# Editing a minibinder against a Pseudomonas HEAT repeat domain-containing protein

The target was a HEAT repeat domain-containing protein from Pseudomonas.

Target sequence: MTCKNATLPEILELSPRLEDADPGVRRLALIELADLELPEALPLLVAALRGDPDPGVRGEAARLLEAWEEDAVVDALCAALADPVPAVADSAAQSLGELKEPAVGRRLLPW

Starting binder sequence: DLSGLSEEQRKEVIHHYEMGVKYSSRTLDVIEDEKKKGSPNSPKIIEEALELLVKIIRGYIIAMIAVILSPN

This is the structural model for those sequences.
């Protein structure tokens, strides 16, 4: 409830930049979105990883998603392992490694 | 310097620090990549990235201070 009301102006400000024609602008907007650390950011990051035509943007989304441990994140990163651009697949693999390091695992809790 | 914090507060401060480092690192990568790309739009993107970097750093510092100052 409060998160939705509190995040609306910030996410609305970012929305046009997430759809900018320049992938550099979109990539930067994703980082700003992730920095908000709001639950509403997660589906937007997943959508960018799954659907952005630019591999730099997809790779950035993959890297940013390592901060979340939701099932949707794991599914999206696993699908990205098949990305035709090796750099994106590598980013997805790195993020999956961060999520699946049980040796740091008592500190895996997303706080 | 953090001796007065509860364990929960310490975890929260460490979380903000780690996220600030992570997002700052991502922003620096954008700057580096745009410098290498050298497109006509790259100077604008680099300027925006520098502004974001300042915002990220300021934001996590403010968040950490807020945790330190909050009553338990």
């Amino acid at each position: 409830m409060t998160c939705k009301n509190a995040t609306l102006p910030e996410i609305l400000e970012l929305s046009p930049r997430l759809e900018d024609a320049d992938p550099g602008v979109r990539r930067l907007a994703l980082i700003e979105l992730a920095d908000l650390e709001l639950p509403e950011a997660l589906p937007l990051l997943v959508a960018a990883l799954r659907g952005d035509p630019d591999p730099g943007v997809r790779g950035e989304a993959a890297r940013l998603l390592e901060a979340w441990e939701e099932d949707a994140v794991v599914d999206a990163l696993c699908a990205a392992l098949a990305d035709p651009v090796p750099a994106v697949a590598d980013s997805a693999a790195q993020s999956l490694g961060e999520l699946k390091e049980p040796a740091v695992g008592r500190r895996l809790l997303p706080w | 310097d953090l001796s007065g914090l509860s364990e929960e507060q310490r975890k929260e401060v460490i979380h903000h620090y780690e996220m600030g480092v992570k997002y700052s690192s991502r922003t620096l990568d954008v700057i580096e990549d745009e410098k290498k790309k050298g497109s006509p739009n790259s100077p604008k993107i680099i300027e925006e990235a520098l502004e974001l970097l300042v915002k990220i750093i300021r934001g996590y510092i403010i968040a950490m201070i807020a945790v330190i100052l909050s009553p338990n």

All structures and binding effects described here were predicted by computation, not measured.

## Mutant 1: Y23W and I45T

With Y23W and I45T made, binding to the target was predicted to be poorer. Tyr23, in the binder's first helix, had hydrogen-bonded to the backbone of target Ala34 and rested against Ala34, Asp35, Glu37 and Leu64. Tryptophan reached target Ala67 but gave up the hydrogen bond and the Glu37 contact.

In the second helix, Ile45 had covered target Gly24 and Val25. The smaller, polar threonine hydrogen-bonded to target Asp22 but left Val25, and binder Ile56 lost touch with target Asp35. The new contacts apparently did not repay these losses, and the starting design remained the parent sequence.

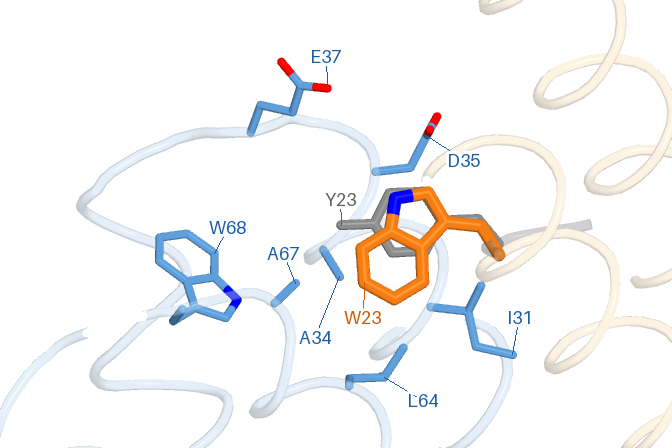
Y23W near target Ala34, Asp35, Glu37, Leu64 and Ala67, with the old side chain gray, the new one orange and target residues blue. These views use one predicted model apiece and draw its polar contacts as dashes; the text goes by what most predictions agree on, which may be fewer bonds.

## Mutant 2: A49K and L52I

The computed result for A49K with L52I was much weaker binding. In the parent sequence, second-helix residues Ala49 and Leu52 both lay against target Leu28, and Leu52 also touched Ile31 and Glu32. The mutant could not be placed reliably on the target. A long, charged lysine may have crowded this greasy patch, or isoleucine's branch near the backbone may have fitted badly. Both edits were dropped.

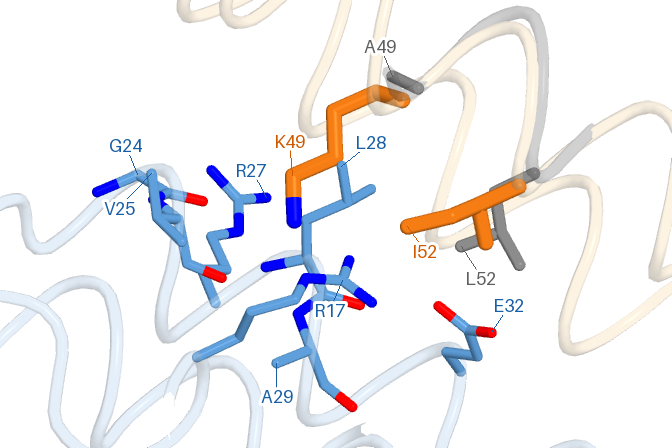
A49K and L52I laid onto the parent's pose, near target Arg27, Leu28 and Glu32.

## Mutant 3: H15L and K22H

Carrying H15L and K22H in its first helix, the binder was expected to bind about as before. His15 had only grazed target Glu37, whereas leucine met target Val104. Lys22 had formed a salt bridge with target Glu66; histidine lay against that glutamate instead and hydrogen-bonded to the backbone of target Arg63.

Elsewhere, binder Tyr60 gained a hydrogen bond to target Glu37, while binder Val30 left target Leu28. Gains and losses seemed to cancel, and the parent sequence was kept.

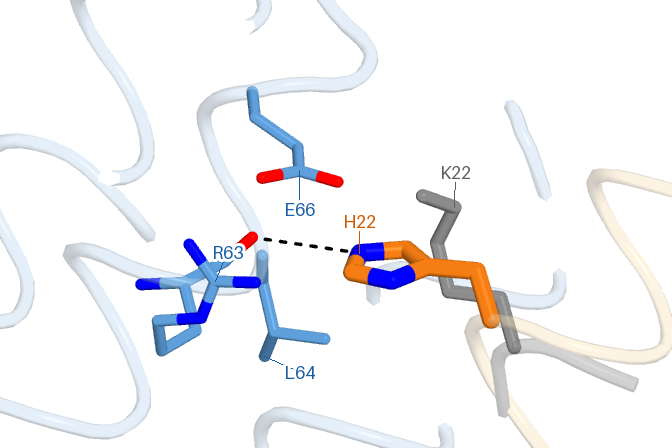
K22H beside target Arg63, Leu64 and Glu66.

## Mutant 4: Y23F and I45H

In the modelled complex, Y23F with I45H was an affinity-reducing change. Phenylalanine, lacking tyrosine's hydroxyl, lost the hydrogen bond to target Ala34 and traded Glu37 for Ala67, just as tryptophan had. His45, like threonine, bonded to target Asp22 and stayed on Gly24 but abandoned Val25.

Binder Leu52 also slipped off target Leu28, and binder Glu34 moved away from the like-charged target Asp22. Because positions 23 and 45 again changed together, neither could be blamed alone. Neither edit was retained.

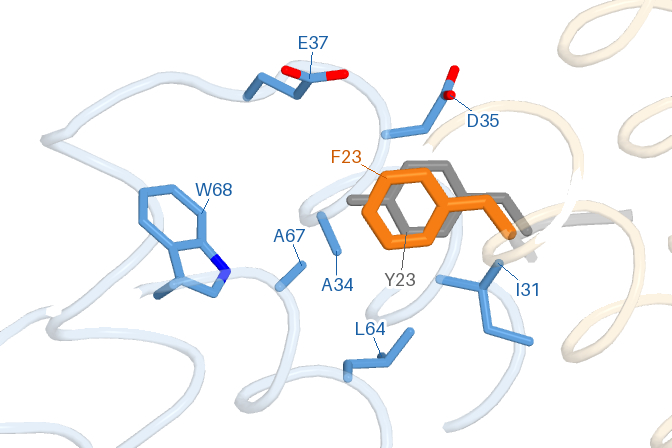
Y23F among target Ala34, Asp35, Glu37, Leu64 and Ala67.

## Mutant 5: K44P and Y60R

Once K44P and Y60R were made, binding was predicted to be better. Neither Lys44 nor Tyr60, both in the second helix, had held a steady target contact, and Pro44 made none either. Arg60, however, formed salt bridges with target Asp35 and Glu37 and hydrogen-bonded to the Asp35 backbone. A long, positive side chain suits such neighboring acids, which made arginine the likelier contributor, although proline could have helped by shaping the helix.

Binder Glu48 also gained a salt bridge with target Arg17, while binder His15 and Ile45 settled against target Glu37 and Asp22, respectively. Binder Tyr23 lost its backbone hydrogen bond, so that bond was evidently dispensable. This mutant became the parent sequence.

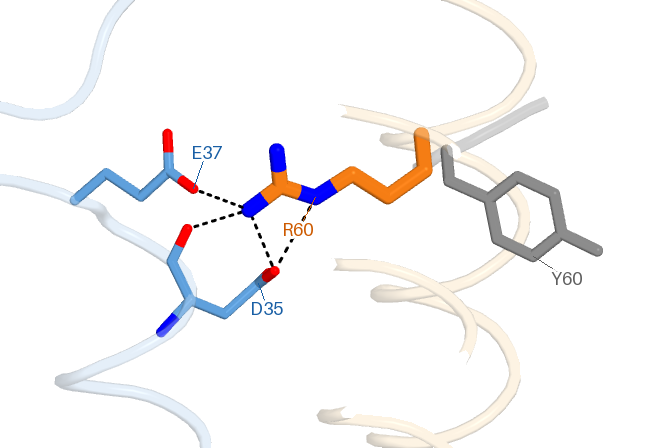
Y60R beside target Asp35 and Glu37.

## Mutant 6: K22I and R60N

Computation gave weaker binding for K22I with R60N. Lys22 had lain along target Glu66 and paired with its charge; isoleucine found no lasting partner. The short, neutral Asn60 hydrogen-bonded to target Lys4 and Asp35 but could not replace arginine's salt bridges to Asp35 and Glu37.

Binder Met19 picked up target Ala67, yet removing positive charges that faced acids probably cost more. The parent sequence kept Lys22 and Arg60.

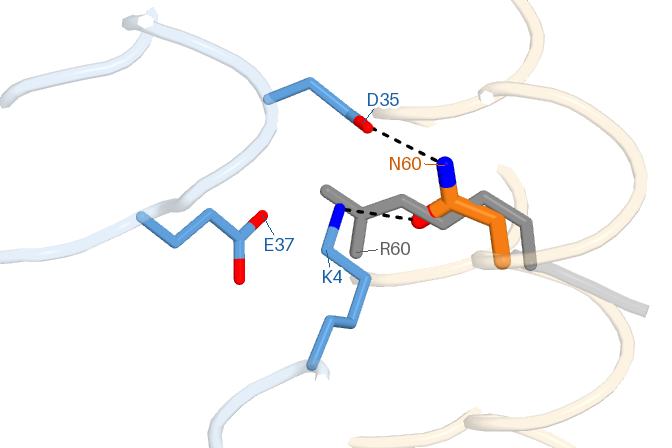
R60N near target Lys4, Asp35 and Glu37.

## Mutant 7: E34Y and A49M

Bearing E34Y and A49M, the binder was predicted to bind far less readily. First-helix Glu34 had sat close to target Asp22, a potentially repulsive pairing. Tyrosine replaced this with a hydrogen bond and touched target Gly24, while Met49 still met target Leu28, and binder Tyr23 regained its bond to target Ala34.

Those contacts looked favorable, but binder Asn41 lost its hydrogen bond to target Asp22, Val30 left target Leu28, and Lys22 no longer lay along target Glu66. The bulkier side chains may have unsettled the fit, though the contacts did not fully explain so large a drop. The edits were discarded.

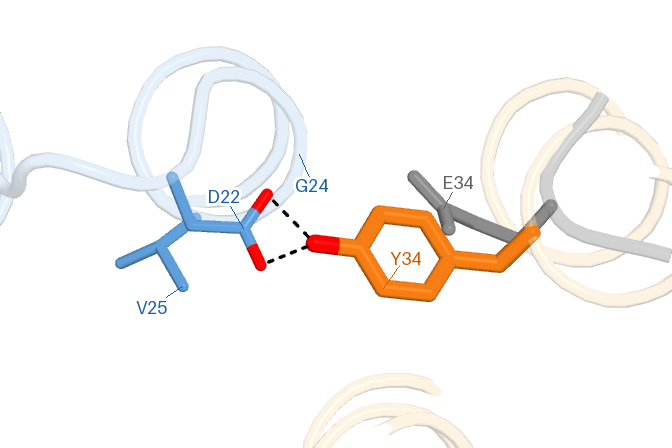
E34Y next to target Asp22, Gly24 and Val25.

## Mutant 8: K22L and E34P

For the binder in complex with the target, K22L with E34P was computed to reduce affinity sharply. No dependable binding arrangement emerged. Leucine removed the charge that had paired with target Glu66. Proline removed the acid near target Asp22, but it lacks a backbone amide hydrogen and may have disrupted the first helix. The parent sequence stood.

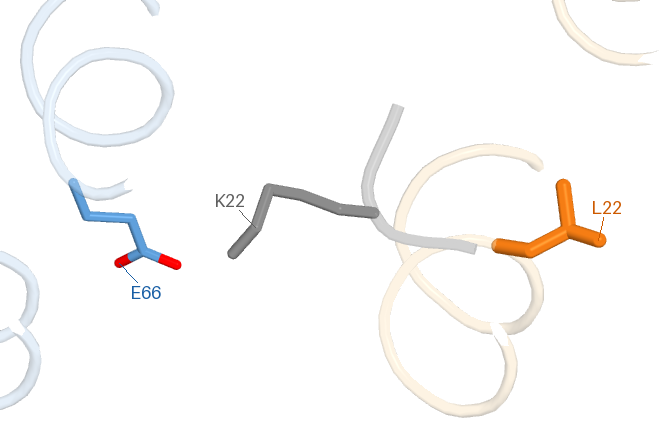
K22L laid onto the parent's pose, beside target Glu66.

## Mutant 9: I14T and E48D

With I14T and E48D in place, predicted binding was comparable. First-helix Ile14 had touched target Leu108, a contact threonine did not maintain. Second-helix Glu48 had bridged to target Arg17 and leaned on Leu28; the shorter aspartate lost the bridge and only brushed Leu28. These contacts therefore seemed to contribute little. The parent sequence was unchanged.

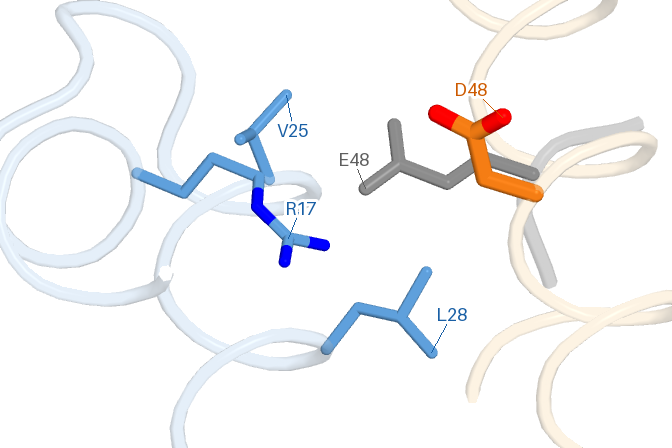
E48D near target Arg17, Val25 and Leu28.

## Mutant 10: H15Y and A49P

The calculation for H15Y with A49P returned much weaker binding, and the binder's position was uncertain. In the parent sequence, His15 had touched and hydrogen-bonded to target Glu37, and the larger tyrosine may not have fitted there. Proline may also have kinked the second helix just where Ala49 had met target Leu28. Neither edit went forward.

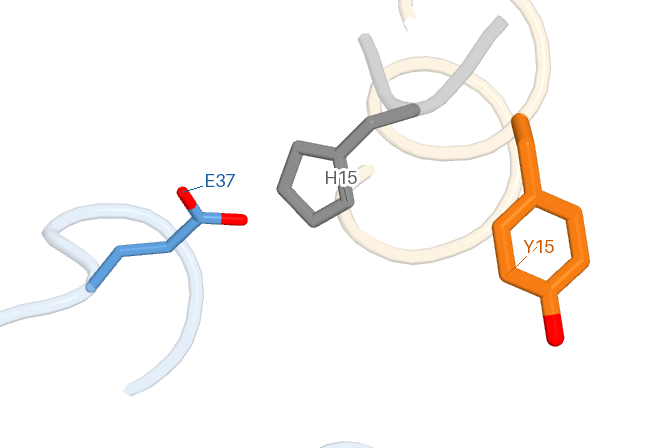
H15Y laid onto the parent's pose, beside target Glu37.

## Mutant 11: E48Q and L52K

Given E48Q and L52K, the binder was expected to bind less readily. Neutral Gln48 lost the salt bridge and only skimmed target Arg17 and Leu28. Lys52 kept leucine's contacts with target Leu28 and Glu32 and added a salt bridge to Asp35, but let go of Ile31. Binder Val30 also left target Leu28.

Since mutant 9 had tolerated losing the Arg17 bridge, poorer hydrophobic packing around position 52 was the more plausible cause. The edits were set aside.

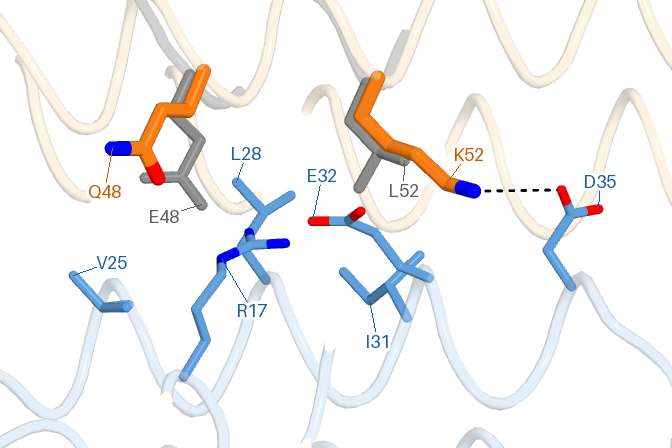
E48Q and L52K among target Arg17, Leu28, Ile31, Glu32 and Asp35.

## Mutant 12: K37Y and L52M

K37Y with L52M was modelled as a strongly affinity-reducing change, with no trustworthy placement on the target. Tyrosine removed the charge through which first-helix Lys37 had paired with target Asp22. Methionine kept position 52 hydrophobic, but its flexible, unbranched chain may have matched target Leu28 and Ile31 less well than leucine. The parent sequence stayed as it was.

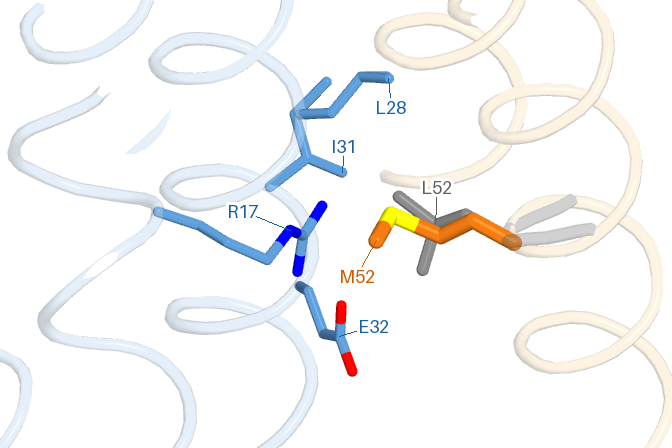
L52M laid onto the parent's pose, near target Leu28, Ile31 and Glu32.

## Mutant 13: E18L and L52H

When E18L and L52H were made, binding was predicted to be poorer. First-helix Glu18 had scarcely reached target Leu108, and leucine held no steady contact. His52 lay against target Glu32 and Asp35, leaving the nonpolar Leu28 and Ile31.

Binder Lys55 lost its salt bridge to target Glu32, and binder Glu48 drew near that like charge. Binder Val30 and Ile45 left target Leu28 and Asp22, respectively, although Tyr23 recovered its hydrogen bond. The polar ring appeared to disturb its whole neighborhood, and both edits were rejected.

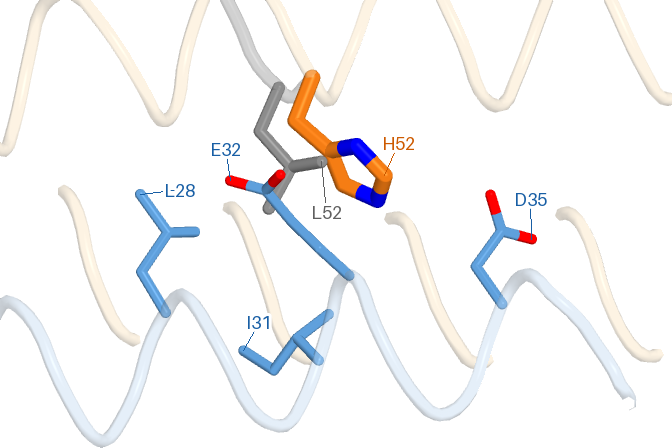
L52H among target Leu28, Ile31, Glu32 and Asp35.

## Mutant 14: H15M and V30T

Computed binding for H15M with V30T was far weaker, and the model settled on no reliable complex. Methionine could not reproduce the hydrogen bond from His15 to target Glu37. Threonine resembles valine in shape, but it put a hydroxyl where first-helix Val30 had pressed against target Arg27 and Leu28, possibly burying a polar group without a partner. The parent sequence was retained.

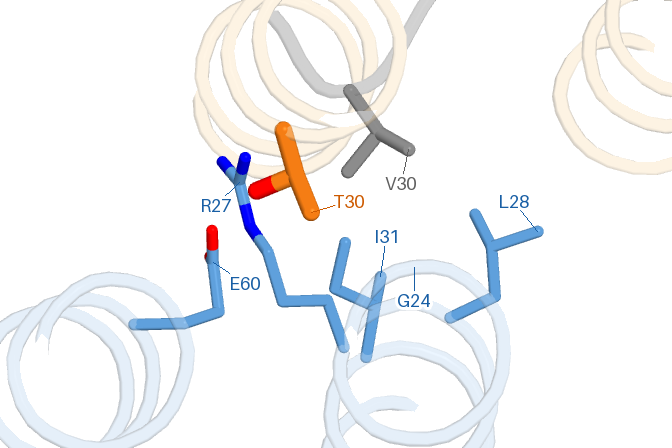
V30T laid onto the parent's pose, near target Arg27, Leu28 and Ile31.

## Mutant 15: D1N and R58L

With D1N and R58L, the binder was predicted to bind more readily. Neither position 1, in the terminal loop, nor position 58, in the second helix, contacted the target steadily before or after. Binder Asp29 even lost a salt bridge to target Arg27, and Leu52 left target Leu28.

The contacts did not explain the gain; an effect on the binder's own fold was one possibility. This mutant became the parent sequence.

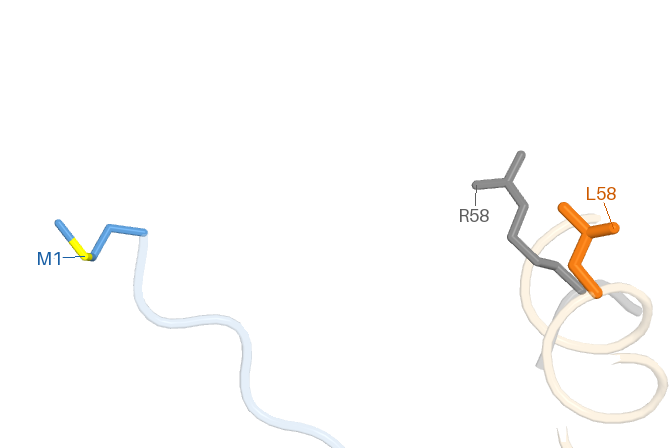
R58L shown with target Met1.

## Mutant 16: K22W and L52M

In the predicted complex, K22W with L52M lowered affinity greatly, and the binder had no well-defined position. Tryptophan put a bulky, neutral ring where Lys22 had paired with target Glu66, while methionine replaced the leucine resting on target Ile31 and Glu32. L52M had now accompanied large losses with different partner edits, which cast suspicion on it without isolating it. Neither edit was adopted.

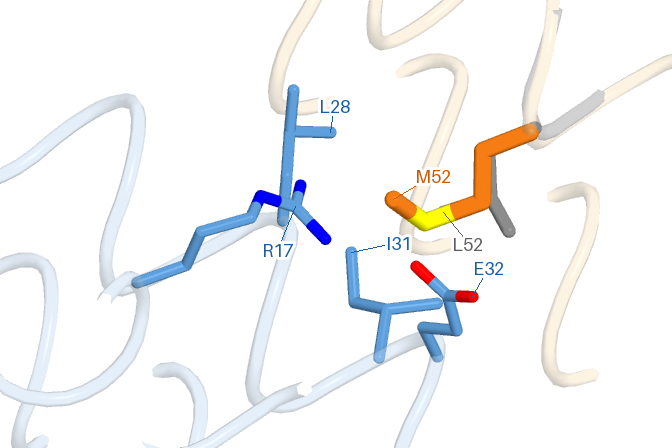
L52M laid onto the parent's pose, beside target Leu28, Ile31 and Glu32.

## The overall best design

Mutant 15, carrying D1N, K44P, R58L and Y60R, was the best design. It was predicted to bind far better than the starting binder, with a confidently modelled interface.

Final binder sequence: NLSGLSEEQRKEVIHHYEMGVKYSSRTLDVIEDEKKKGSPNSPPIIEEALELLVKIILGRIIAMIAVILSPN

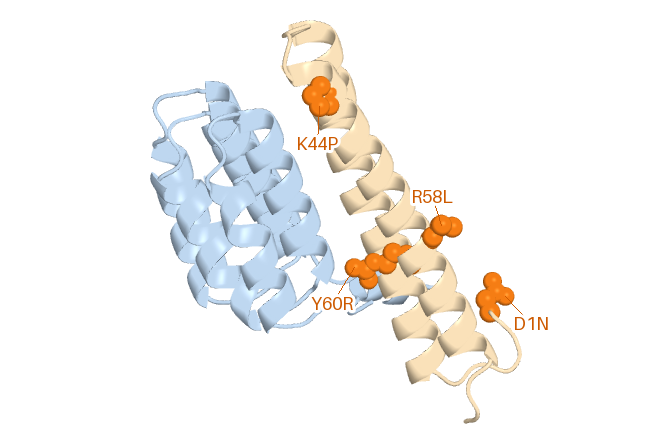
The final complex, with the target pale blue, the binder pale orange and side chains that differ from the start as orange spheres.

## What the target wanted from a binder

The predictions favored a snug nonpolar center. Binder Val30 and the small Ala49 met target Leu28, Leu52 covered target Ile31, Ile45 covered target Gly24 and Val25, and Tyr23 lay against target Ala34 and Leu64. Every mutant that altered one of these binder positions fared worse, although each carried a second edit.

Around that center, the models favored positive side chains facing the target's acids: Arg60 at Asp35 and Glu37, Lys22 at Glu66, Lys37 at Asp22, Lys55 at Glu32 and Arg26 at Glu60. Binder His15 and Asn41 added hydrogen bonds, and binder Asp33 paired with target Arg27. Mutants with histidine at binder position 22 or aspartate at 48 were tolerated.

The predictions argued against enlarging Ala49, replacing Leu52 even conservatively, making positions 30 or 45 polar, and putting hydrophobic residues in place of Lys22 or Lys37. Proline accompanied a gain at position 44 but large losses at the target-facing positions 34 and 49. New polar contacts were generally not favored when they came at the expense of existing packing.